# Designing a nanobody against an SRPBCC family protein

The target is an SRPBCC family protein from Thermoleophilia.

Target sequence: MRQVTVDTVISASPEEVFDFVADLSQRPSFCDHYLKDYRLARANPVGMGAAARFLLDGPVFRERAGLAVVECERPRRIVEEGSMGRRGRSRLAAVYEFFQEEDGKTRVQLTTHSEPATAIDRLRQRGAHGWVKRQTNKALDRLKQTLEEPGREPLTRVTMAGYDPAKAPRFGGHVPARRKPASADG

Starting nanobody, numbered sequentially along its chain: EVQLVESGGGLVQPGGSLTLSCAASGFNFSIYLMAWYRQAPGKKRELVAGIDLLGNTYYDDSVKGRFTISRDNAKNSVYLQMNSLRAEDTAVYYCARARRLRSLRSYIVWGQGTLVTVSS

The predicted pose of the binder on its target:
């Protein structure tokens, strides 16, 4: 099982940081540099069973993947599990942990796991260790910047996997008339 | 109590079809990877097909194109449609709930098994 652990300290309470990370509709705001085509797989983006699909697009690999929340203990811990690869056989986990620090700050620890299905997958995943560490460090840096920025606005909601907004009824106060087109390929 | 109850096994001619069903109870079905395994006489139990909590499927190469795994979260059920059956598909088929990756106390849960016999 391959494992990468990264952390950062954020000037926000554990509850604030937890609630932002636990809302999968906000996930692209700090992860869209490496979780491409991030789309909700279930309508409710928060809590147990919330799920998303995405493309892991690295320098030498492209893998479809998906994760769902299988443990959600506010404000301390979120566990996501799923699979990746064309056959969906390699298993993934992502674990977010939130520790209270001095002065109302929070240490966020992100641990990623993969369980390869084949010898080729094991070698490919071993070769990707440095890339994963860089991308997850950048994700925590972006999370920190987002939560520490005064007057920040949330990103536009993530669309659902397989959802065609041109054919679906409108939902809520979504504002699709932003200056640029909806994100996400695919 | 966690339970997995298989049904749908039986005797079938080569080239025939069967649908196996597995009814699950006692746990939150929608957040678990589910699978079908089989064990032929004198052989190790082997993974046949799996379906993750998002609906992504896996098939052993020996059954790909002939078998289809599916799940129905509303009915807490997982299914295995078996087409173009061959003698080598004869085995006891087990429904399984996969272990968690991040829990030391997580374990695979097995059903009781249902016998599939393919013979003329």
């Amino acid at each position: 099982m391959r494992q990468v652990t990264v952390d950062t300290v954020i000037s926000a309470s554990p509850e604030e940081v937890f609630d932002f990370v636990a809302d999968l509709s906000q996930r692209p705001s700090f992860c869209d540099h490496y979780l491409k085509d991030y789309r909700l797989a279930r309508a409710n983006p928060v809590g147990m069973g919330a799920a998303a699909r995405f493309l892991l697009d690295g320098p030498v690999f492209r893998e479809r993947a998906g994760l769902a929340v299988v443990e959600c203990e506010r404000p301390r811990r979120i566990v996501e599990e799923g699979s990746m690869g064309r056959r969906g056989r390699s298993r993934l986990a992502a674990v977010y942990e939130f520790f209270q620090e001095e002065d109302g700050k929070t240490r966020v620890q992100l641990t990623t796991h993969s369980e390869p299905a084949t010898a080729i997958d094991r070698l490919r995943q071993r070769g990707a260790h440095g890339w994963v560490k860089r991308q997850t460090n950048k994700a925590l840096d972006r999370l920190k910047q987002t939560l520490e920025e005064p007057g920040r606005e949330p990103l536009t909601r993530v669309t659902m996997a397989g959802y065609d907004p041109a054919k679906a009824p409108r939902f809520g106060g979504h504002v699709p008339a932003r200056r640029k087109p909806a994100s996400a390929d695919g | 109590e966690v339970q997995l109850v298989e049904s749908g096994g039986g005797l079938v001619q080569p080239g025939g079809s069967l649908t196996l069903s597995c009814a699950a109870s006692g746990f939150n079905f929608s957040i678990y990877l589910m699978a079908w395994y089989r064990q032929a006489p004198g052989k190790k139990r082997e993974l046949v097909a799996g379906i993750d909590l998002l609906g992504n499927t896996y098939y052993d190469d020996s059954v790909k194109g002939r078998f289809t795994i599916s799940r129905d979260n509303a009915k807490n059920s997982v299914y295995l449609q078996m087409n173009s059956l061959r003698a080598e598909d004869t085995a006891v088929y087990y429904c399984a709930r996969a272990r968690r990756l991040r829990s030391l106390r997580s374990y695979i849960v097995w059903g009781q098994g249902t016998l599939v016999t393919v013979s003329s």

Every structure and outcome here is computed by a prediction model, and nothing has been measured.

## CDR3 and the target's strands

Step 1. What happens when p.Ile31Val/p.Arg102Pro shortens a side chain in the binder's CDR1 and puts proline into CDR3?

Prediction: The variant ranks far worse than the starting design, which remains the baseline. Binder Ile31 originally rests on target Val70, while Arg102 lies against target Ala93, Val95 and His113. With both replaced, the model cannot place the nanobody reliably, and this step alone cannot separate their effects.

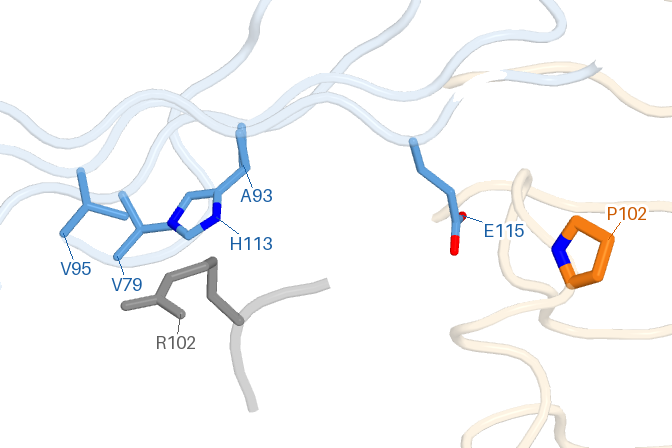
The p.Arg102Pro replacement laid onto the earlier pose, with the old side chain gray, the new one orange, and target residues including Ala93, Val95 and His113 blue. Throughout, dashed lines are the polar contacts of just the one model drawn; only those that persist from model to model count as bonds in the text.

Step 2. How does p.Arg102Pro fare alone?

Prediction: It is predicted to be strongly deleterious, even with binder Ile31 intact. Again no dependable complex emerges. Proline probably cannot cover target Ala93, Val95 and His113 as the long arginine does, and its ring may force an unsuitable bend in the loop.

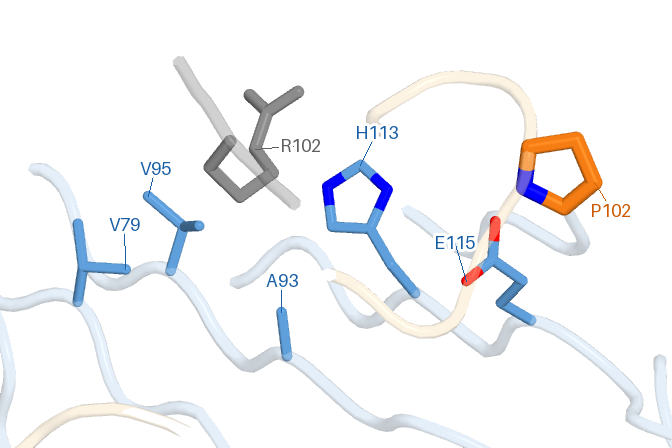
The p.Arg102Pro replacement on the earlier pose, near target Val79, Ala93, Val95 and His113.

Step 3. What follows from p.Gly55Ala/p.Leu101Ile, in CDR2 and CDR3?

Prediction: The pair ranks far worse. Binder Gly55 only grazes target Arg53, but Leu101 nestles among target Glu81, Arg91, Leu92, Ala93 and Glu115, its backbone hydrogen-bonded to Glu81. The variant's placement is uncertain. Isoleucine branches closer to the backbone and may fit poorly, or alanine may restrict a turn that needs glycine.

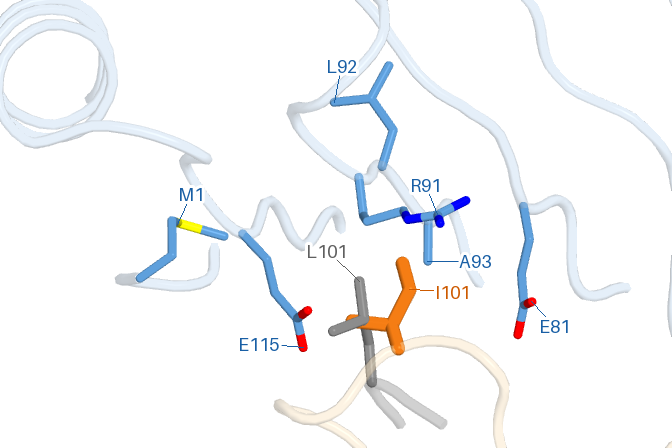
The p.Leu101Ile replacement among target Glu81, Arg91, Leu92, Ala93 and Glu115.

Step 4. What does exchanging a charged side chain for a hydrophobic one, p.Arg100Leu, do?

Prediction: It is predicted to impair binding severely. Binder Arg100 lies against target Val70 and forms a salt bridge with target Glu81, whereas the leucine variant has no convincing position on the target. Leucine cannot pair with a carboxylate, so the missing charge is a plausible cause.

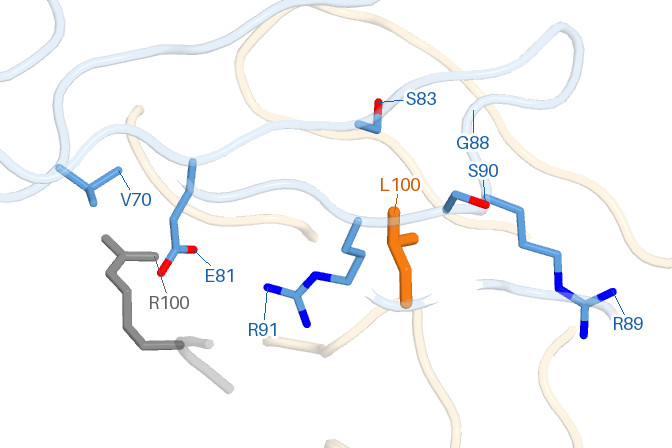
The p.Arg100Leu replacement on the earlier pose, near target Val70, Glu81 and Arg91.

Step 5. Farther along CDR3, what is the effect of p.Arg105Gly?

Prediction: The design ranks far worse. Binder Arg105 has no consistent contact with the target, yet the glycine variant cannot be placed with confidence. The contacts do not explain this, though glycine might make the loop too flexible.

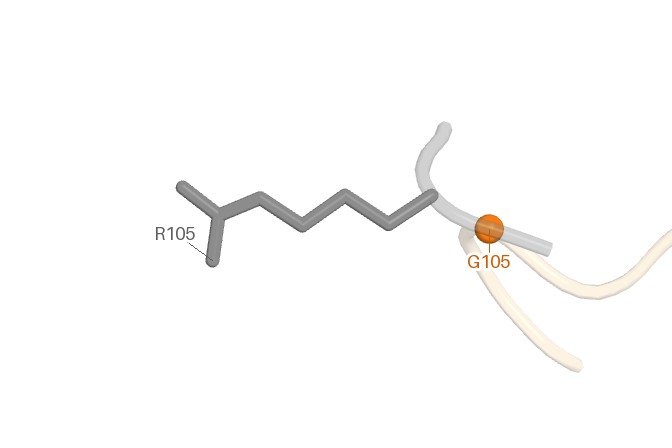
The p.Arg105Gly replacement on the earlier pose, with no target residue close enough to draw.

Step 6. How does an aromatic ring, introduced by p.Arg102Tyr, compare with arginine?

Prediction: It ranks better, and this design becomes the baseline. Binder Tyr102 keeps the arginine's contacts with target Val95 and His113, and leans on target Val79 in place of Ala93. A broad, uncharged ring plausibly suits this largely nonpolar patch of strands better than a flexible, charged chain.

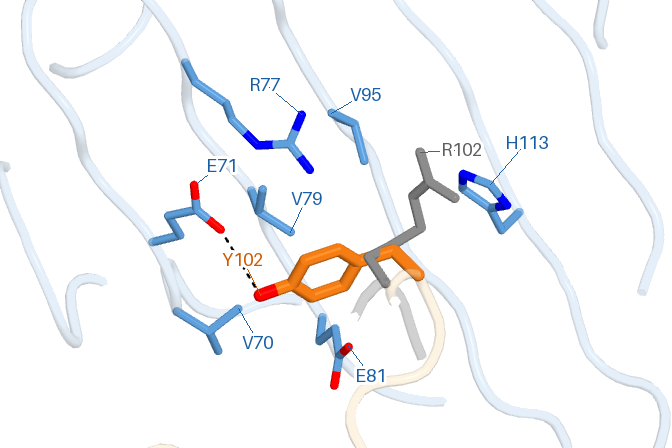
The p.Arg102Tyr replacement beside target Glu71, Val79, Val95 and His113.

## CDR1 and CDR3 around target Val70, Arg91 and Met48

Step 7. With binder Tyr102 carried forward, what comes of p.Leu33Ser/p.Arg100Leu?

Prediction: The combination is predicted to be strongly deleterious. In the baseline, binder Leu33 just brushes target Arg91, while Arg100 rests on target Val70 and Glu81 and pairs with the latter's charge. The variant gives no trustworthy arrangement. Step 4 suggests that losing Arg100 could suffice, leaving the serine's role unknown.

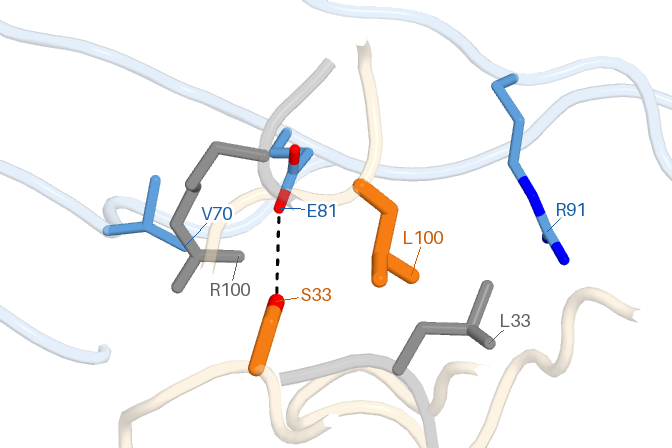
The p.Leu33Ser/p.Arg100Leu replacements with target Val70, Glu81 and Arg91.

Step 8. What if p.Leu101His puts a polar ring into CDR3?

Prediction: It ranks far worse. Binder Leu101 sits against target Arg91, Leu92 and Glu115, with a backbone hydrogen bond to target Glu81; with histidine, the binding mode is unresolved. Even charged residues have nonpolar stems, and these may form a recess better matched to leucine's shape and greasiness.

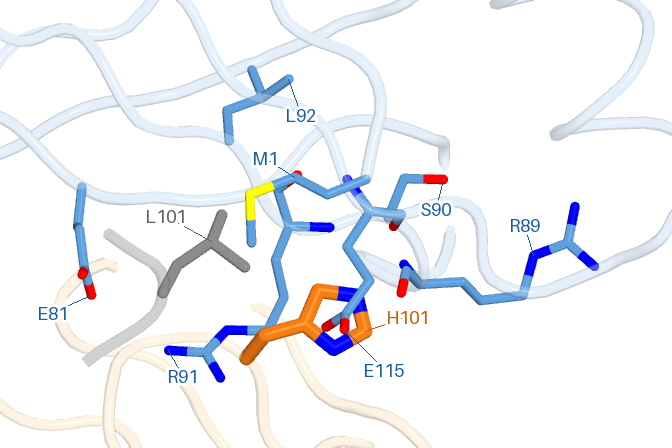
The p.Leu101His replacement on the earlier pose, near target Glu81, Arg91, Leu92 and Glu115.

Step 9. How does p.Arg100Leu behave by itself next to binder Tyr102?

Prediction: It is predicted to impair binding greatly. Leucine cannot reproduce the salt bridge to target Glu81, and the model again finds no reliable fit. The serine of step 7 is therefore not needed for a large loss.

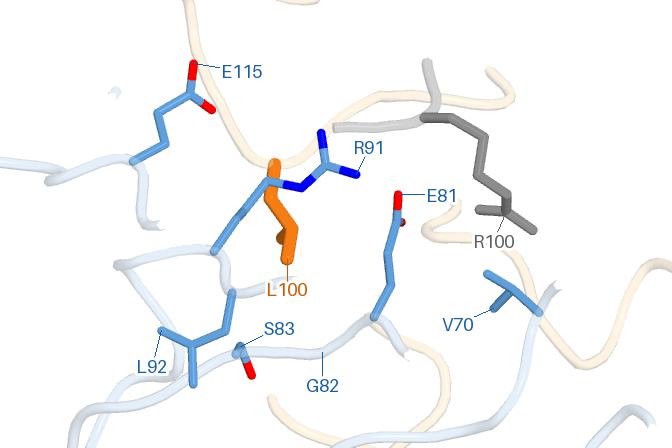
The p.Arg100Leu replacement on the earlier pose, beside target Val70, Glu81 and Ser83.

Step 10. And what does p.Arg105Gly do on this baseline?

Prediction: As before, it ranks far worse. Binder Arg105 still lacks a regular partner on the target, and the variant's position is still doubtful. The repeat suggests an indirect role, perhaps in shaping CDR3.

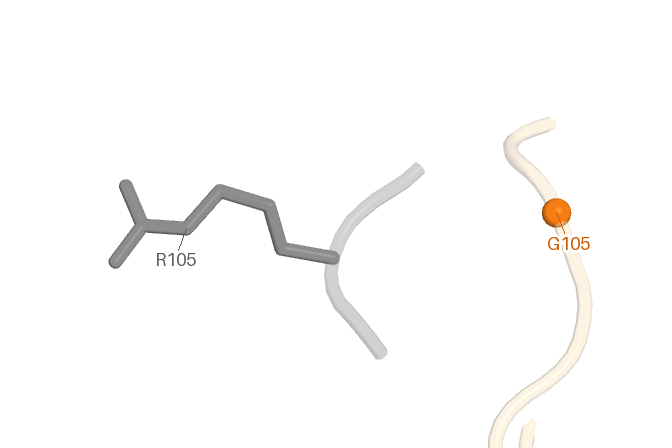
The p.Arg105Gly replacement overlaid on the earlier pose, without any target residue in drawing range.

Step 11. What happens when p.Asn28Gln/p.Ala98Leu enlarges side chains in CDR1 and CDR3?

Prediction: The pair ranks worse and is not kept. Before and after, binder residue 28 only skims target Met48, and binder residue 98 only skims target Arg91. The added bulk gains no evident packing, but the contacts show neither why the design declines nor which replacement is responsible.

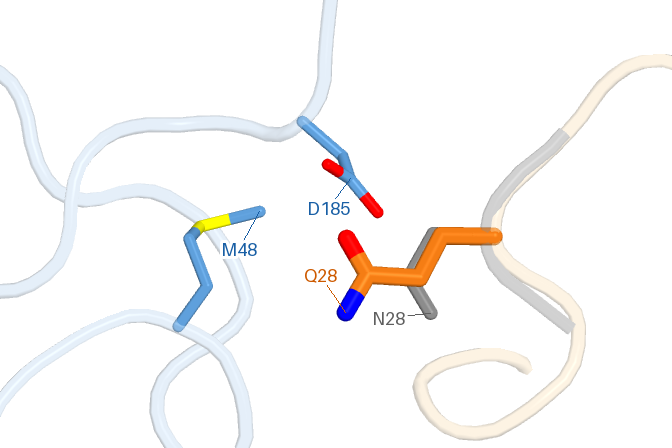
The p.Asn28Gln replacement with target Met48 and Asp185.

Step 12. How does an aromatic side chain fare in p.Arg100Phe?

Prediction: This replacement is predicted to be highly deleterious. Where binder Arg100 meets target Val70 and Glu81, phenylalanine yields no credible complex. Like leucine, it offers nonpolar surface without charge, which supports the inference that pairing with Glu81 matters.

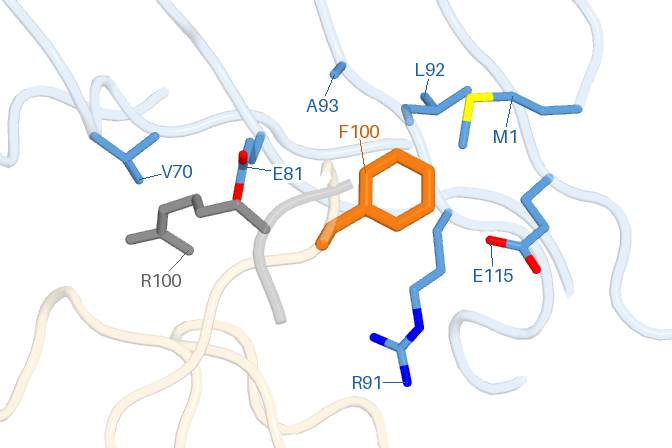
The p.Arg100Phe replacement near target Val70, Glu81 and Arg91.

## CDR2 and the target's arginines

Step 13. What is the effect of adding negative charge to CDR1 and CDR2 with p.Ser30Glu/p.Asn56Asp?

Prediction: The pair is predicted to improve binding, and both replacements join Tyr102 in the baseline. Binder Asn56 hydrogen-bonds to target Arg53 and Ser83; Asp56 instead forms salt bridges with target Arg53 and Arg89 and lies against Arg89. Binder Glu30 loses the backbone hydrogen bond that Ser30 makes to target Arg42 and hardly meets that residue.

Elsewhere, binder Asp52 gains a salt bridge to target Arg89, binder Leu54 trades packing on target Leu67 for Arg53, and binder Leu101 reaches target His113. Matching the target's positive patch with a carboxylate is a plausible explanation, but neither replacement is tested alone.

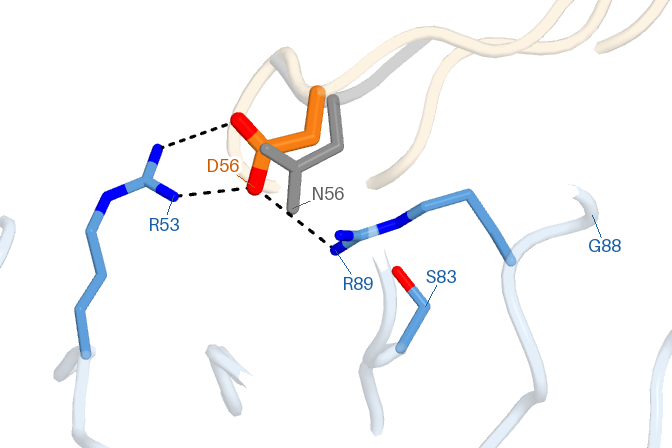
The p.Asn56Asp replacement with target Arg53, Ser83, Gly88 and Arg89.

Step 14. What results when p.Asp56Glu/p.Tyr102Asn lengthens the acid and swaps the ring for an amide?

Prediction: The variant ranks far worse. Binder Glu56 keeps the charge but loses the salt bridges, merely brushing target Arg53, Arg87 and Gly88. In this baseline, binder Tyr102 hydrogen-bonds to target Glu71 and spreads over target Glu71, Val79, Glu81, Ala93, Val95 and His113, of which Asn102 retains only Val79 and Val95.

Binder Leu101 also loses touch with target Met1 and His113, and a new salt bridge from binder Arg100 to target Glu71 does not compensate. Glutamate may be too long, asparagine too small, or both.

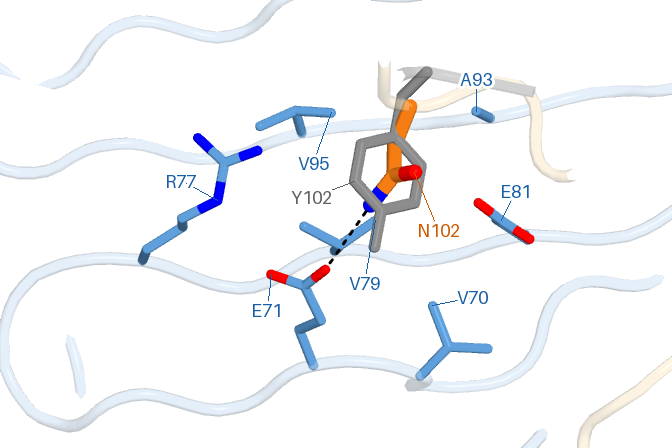
The p.Tyr102Asn replacement near target Glu71, Val79, Ala93 and Val95.

## The loops facing target Glu81, Arg91 and Ala68

Step 15. With binder Glu30, Asp56 and Tyr102 in place, how does p.Arg100Leu fare?

Prediction: It ranks worse, though less drastically than before. Binder Leu100 still rests on target Val70 and Glu81 and removes a positive charge close to target Arg91, but the salt bridge to Glu81 is gone. Binder Tyr102 leaves target Glu71, gaining contact with target Arg77 and a backbone hydrogen bond to Glu81, while binder Leu101 loses target Met1. Packing alone apparently cannot substitute for the charge pair.

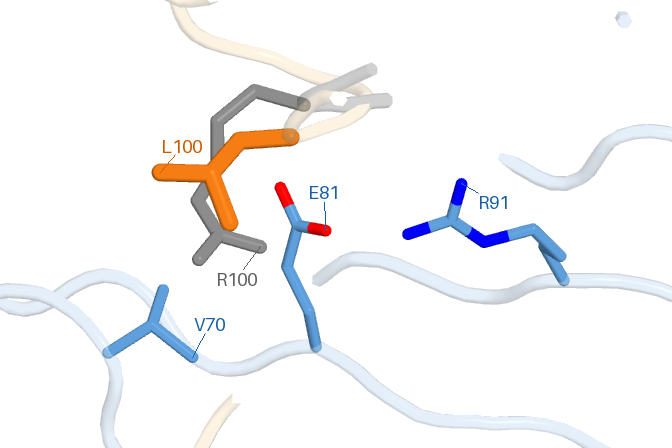
The p.Arg100Leu replacement with target Val70, Glu81 and Arg91.

Step 16. What does adding a hydroxyl through p.Ala98Ser do?

Prediction: It is predicted to be neutral, and the baseline keeps alanine. Either side chain makes only glancing contact with target Arg91, although binder Tyr102 loses its packing against target Glu71 in the variant. This peripheral position seems to accept either small residue.

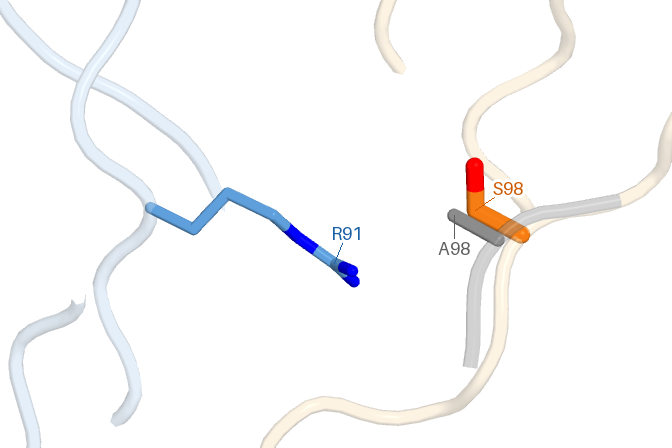
The p.Ala98Ser replacement beside target Arg91.

Step 17. What happens when p.Leu53Lys/p.Arg100Gly adds a positive charge to CDR2 and removes one from CDR3?

Prediction: The design ranks far worse. Binder Leu53 normally sits on target Ala68, with a backbone hydrogen bond to target Arg42, while binder Arg100 engages target Val70 and Glu81. The variant has no well-defined placement. Lysine may be repelled by Arg42, and glycine offers neither packing nor charge, but their shares cannot be separated.

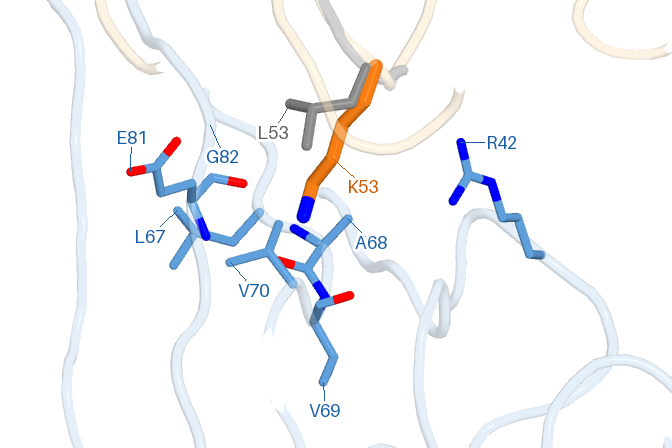
The p.Leu53Lys replacement on the earlier pose, near target Arg42, Leu67, Ala68 and Val70.

## The whole interface

The best design is the one from step 13, carrying p.Ser30Glu/p.Asn56Asp/p.Arg102Tyr. It ranks far better than the start, and its interface is predicted with moderate confidence.

Final sequence: EVQLVESGGGLVQPGGSLTLSCAASGFNFEIYLMAWYRQAPGKKRELVAGIDLLGDTYYDDSVKGRFTISRDNAKNSVYLQMNSLRAEDTAVYYCARARRLYSLRSYIVWGQGTLVTVSS

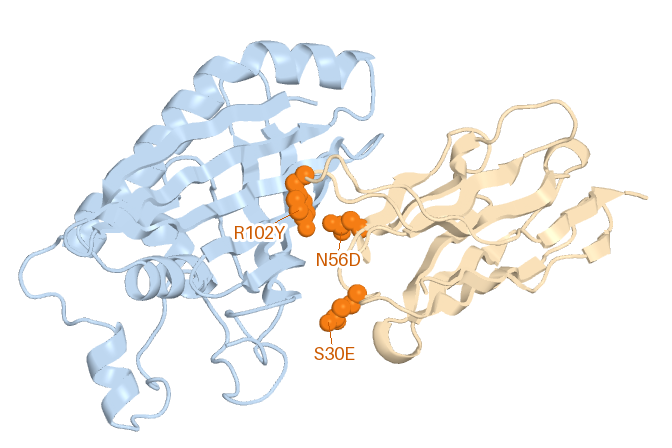
The final complex, with the target pale blue, the binder pale orange, and the side chains from p.Ser30Glu/p.Asn56Asp/p.Arg102Tyr as orange spheres.

In the binder's CDR3, the predictions favor arginine at 100 to pair with target Glu81, leucine at 101 to fit beside target Arg91, Leu92 and Glu115, and tyrosine at 102 to cover target Val79, Val95 and His113. Binder Arg99, never varied, adds a salt bridge to target Glu115.

In CDR2, they favor short acidic side chains, with binder Asp56 facing target Arg53 and Arg89 and binder Asp52 also meeting Arg89, although the gain with Asp56 is seen only alongside Glu30. Binder Ile31, Leu53, Leu54 and Tyr58 supply the surrounding packing.

The predictions argue against proline at binder position 102, histidine at 101, leucine or phenylalanine at 100, and glycine at 105, despite that position's lack of steady contact. Isoleucine at 101, glutamate at 56, asparagine at 102 and lysine at 53 are also suspect, though each appears only in a pair. Overall, the modelled target favors a binder that covers its nonpolar strand surface closely and meets its charged residues with opposite charges of suitable reach.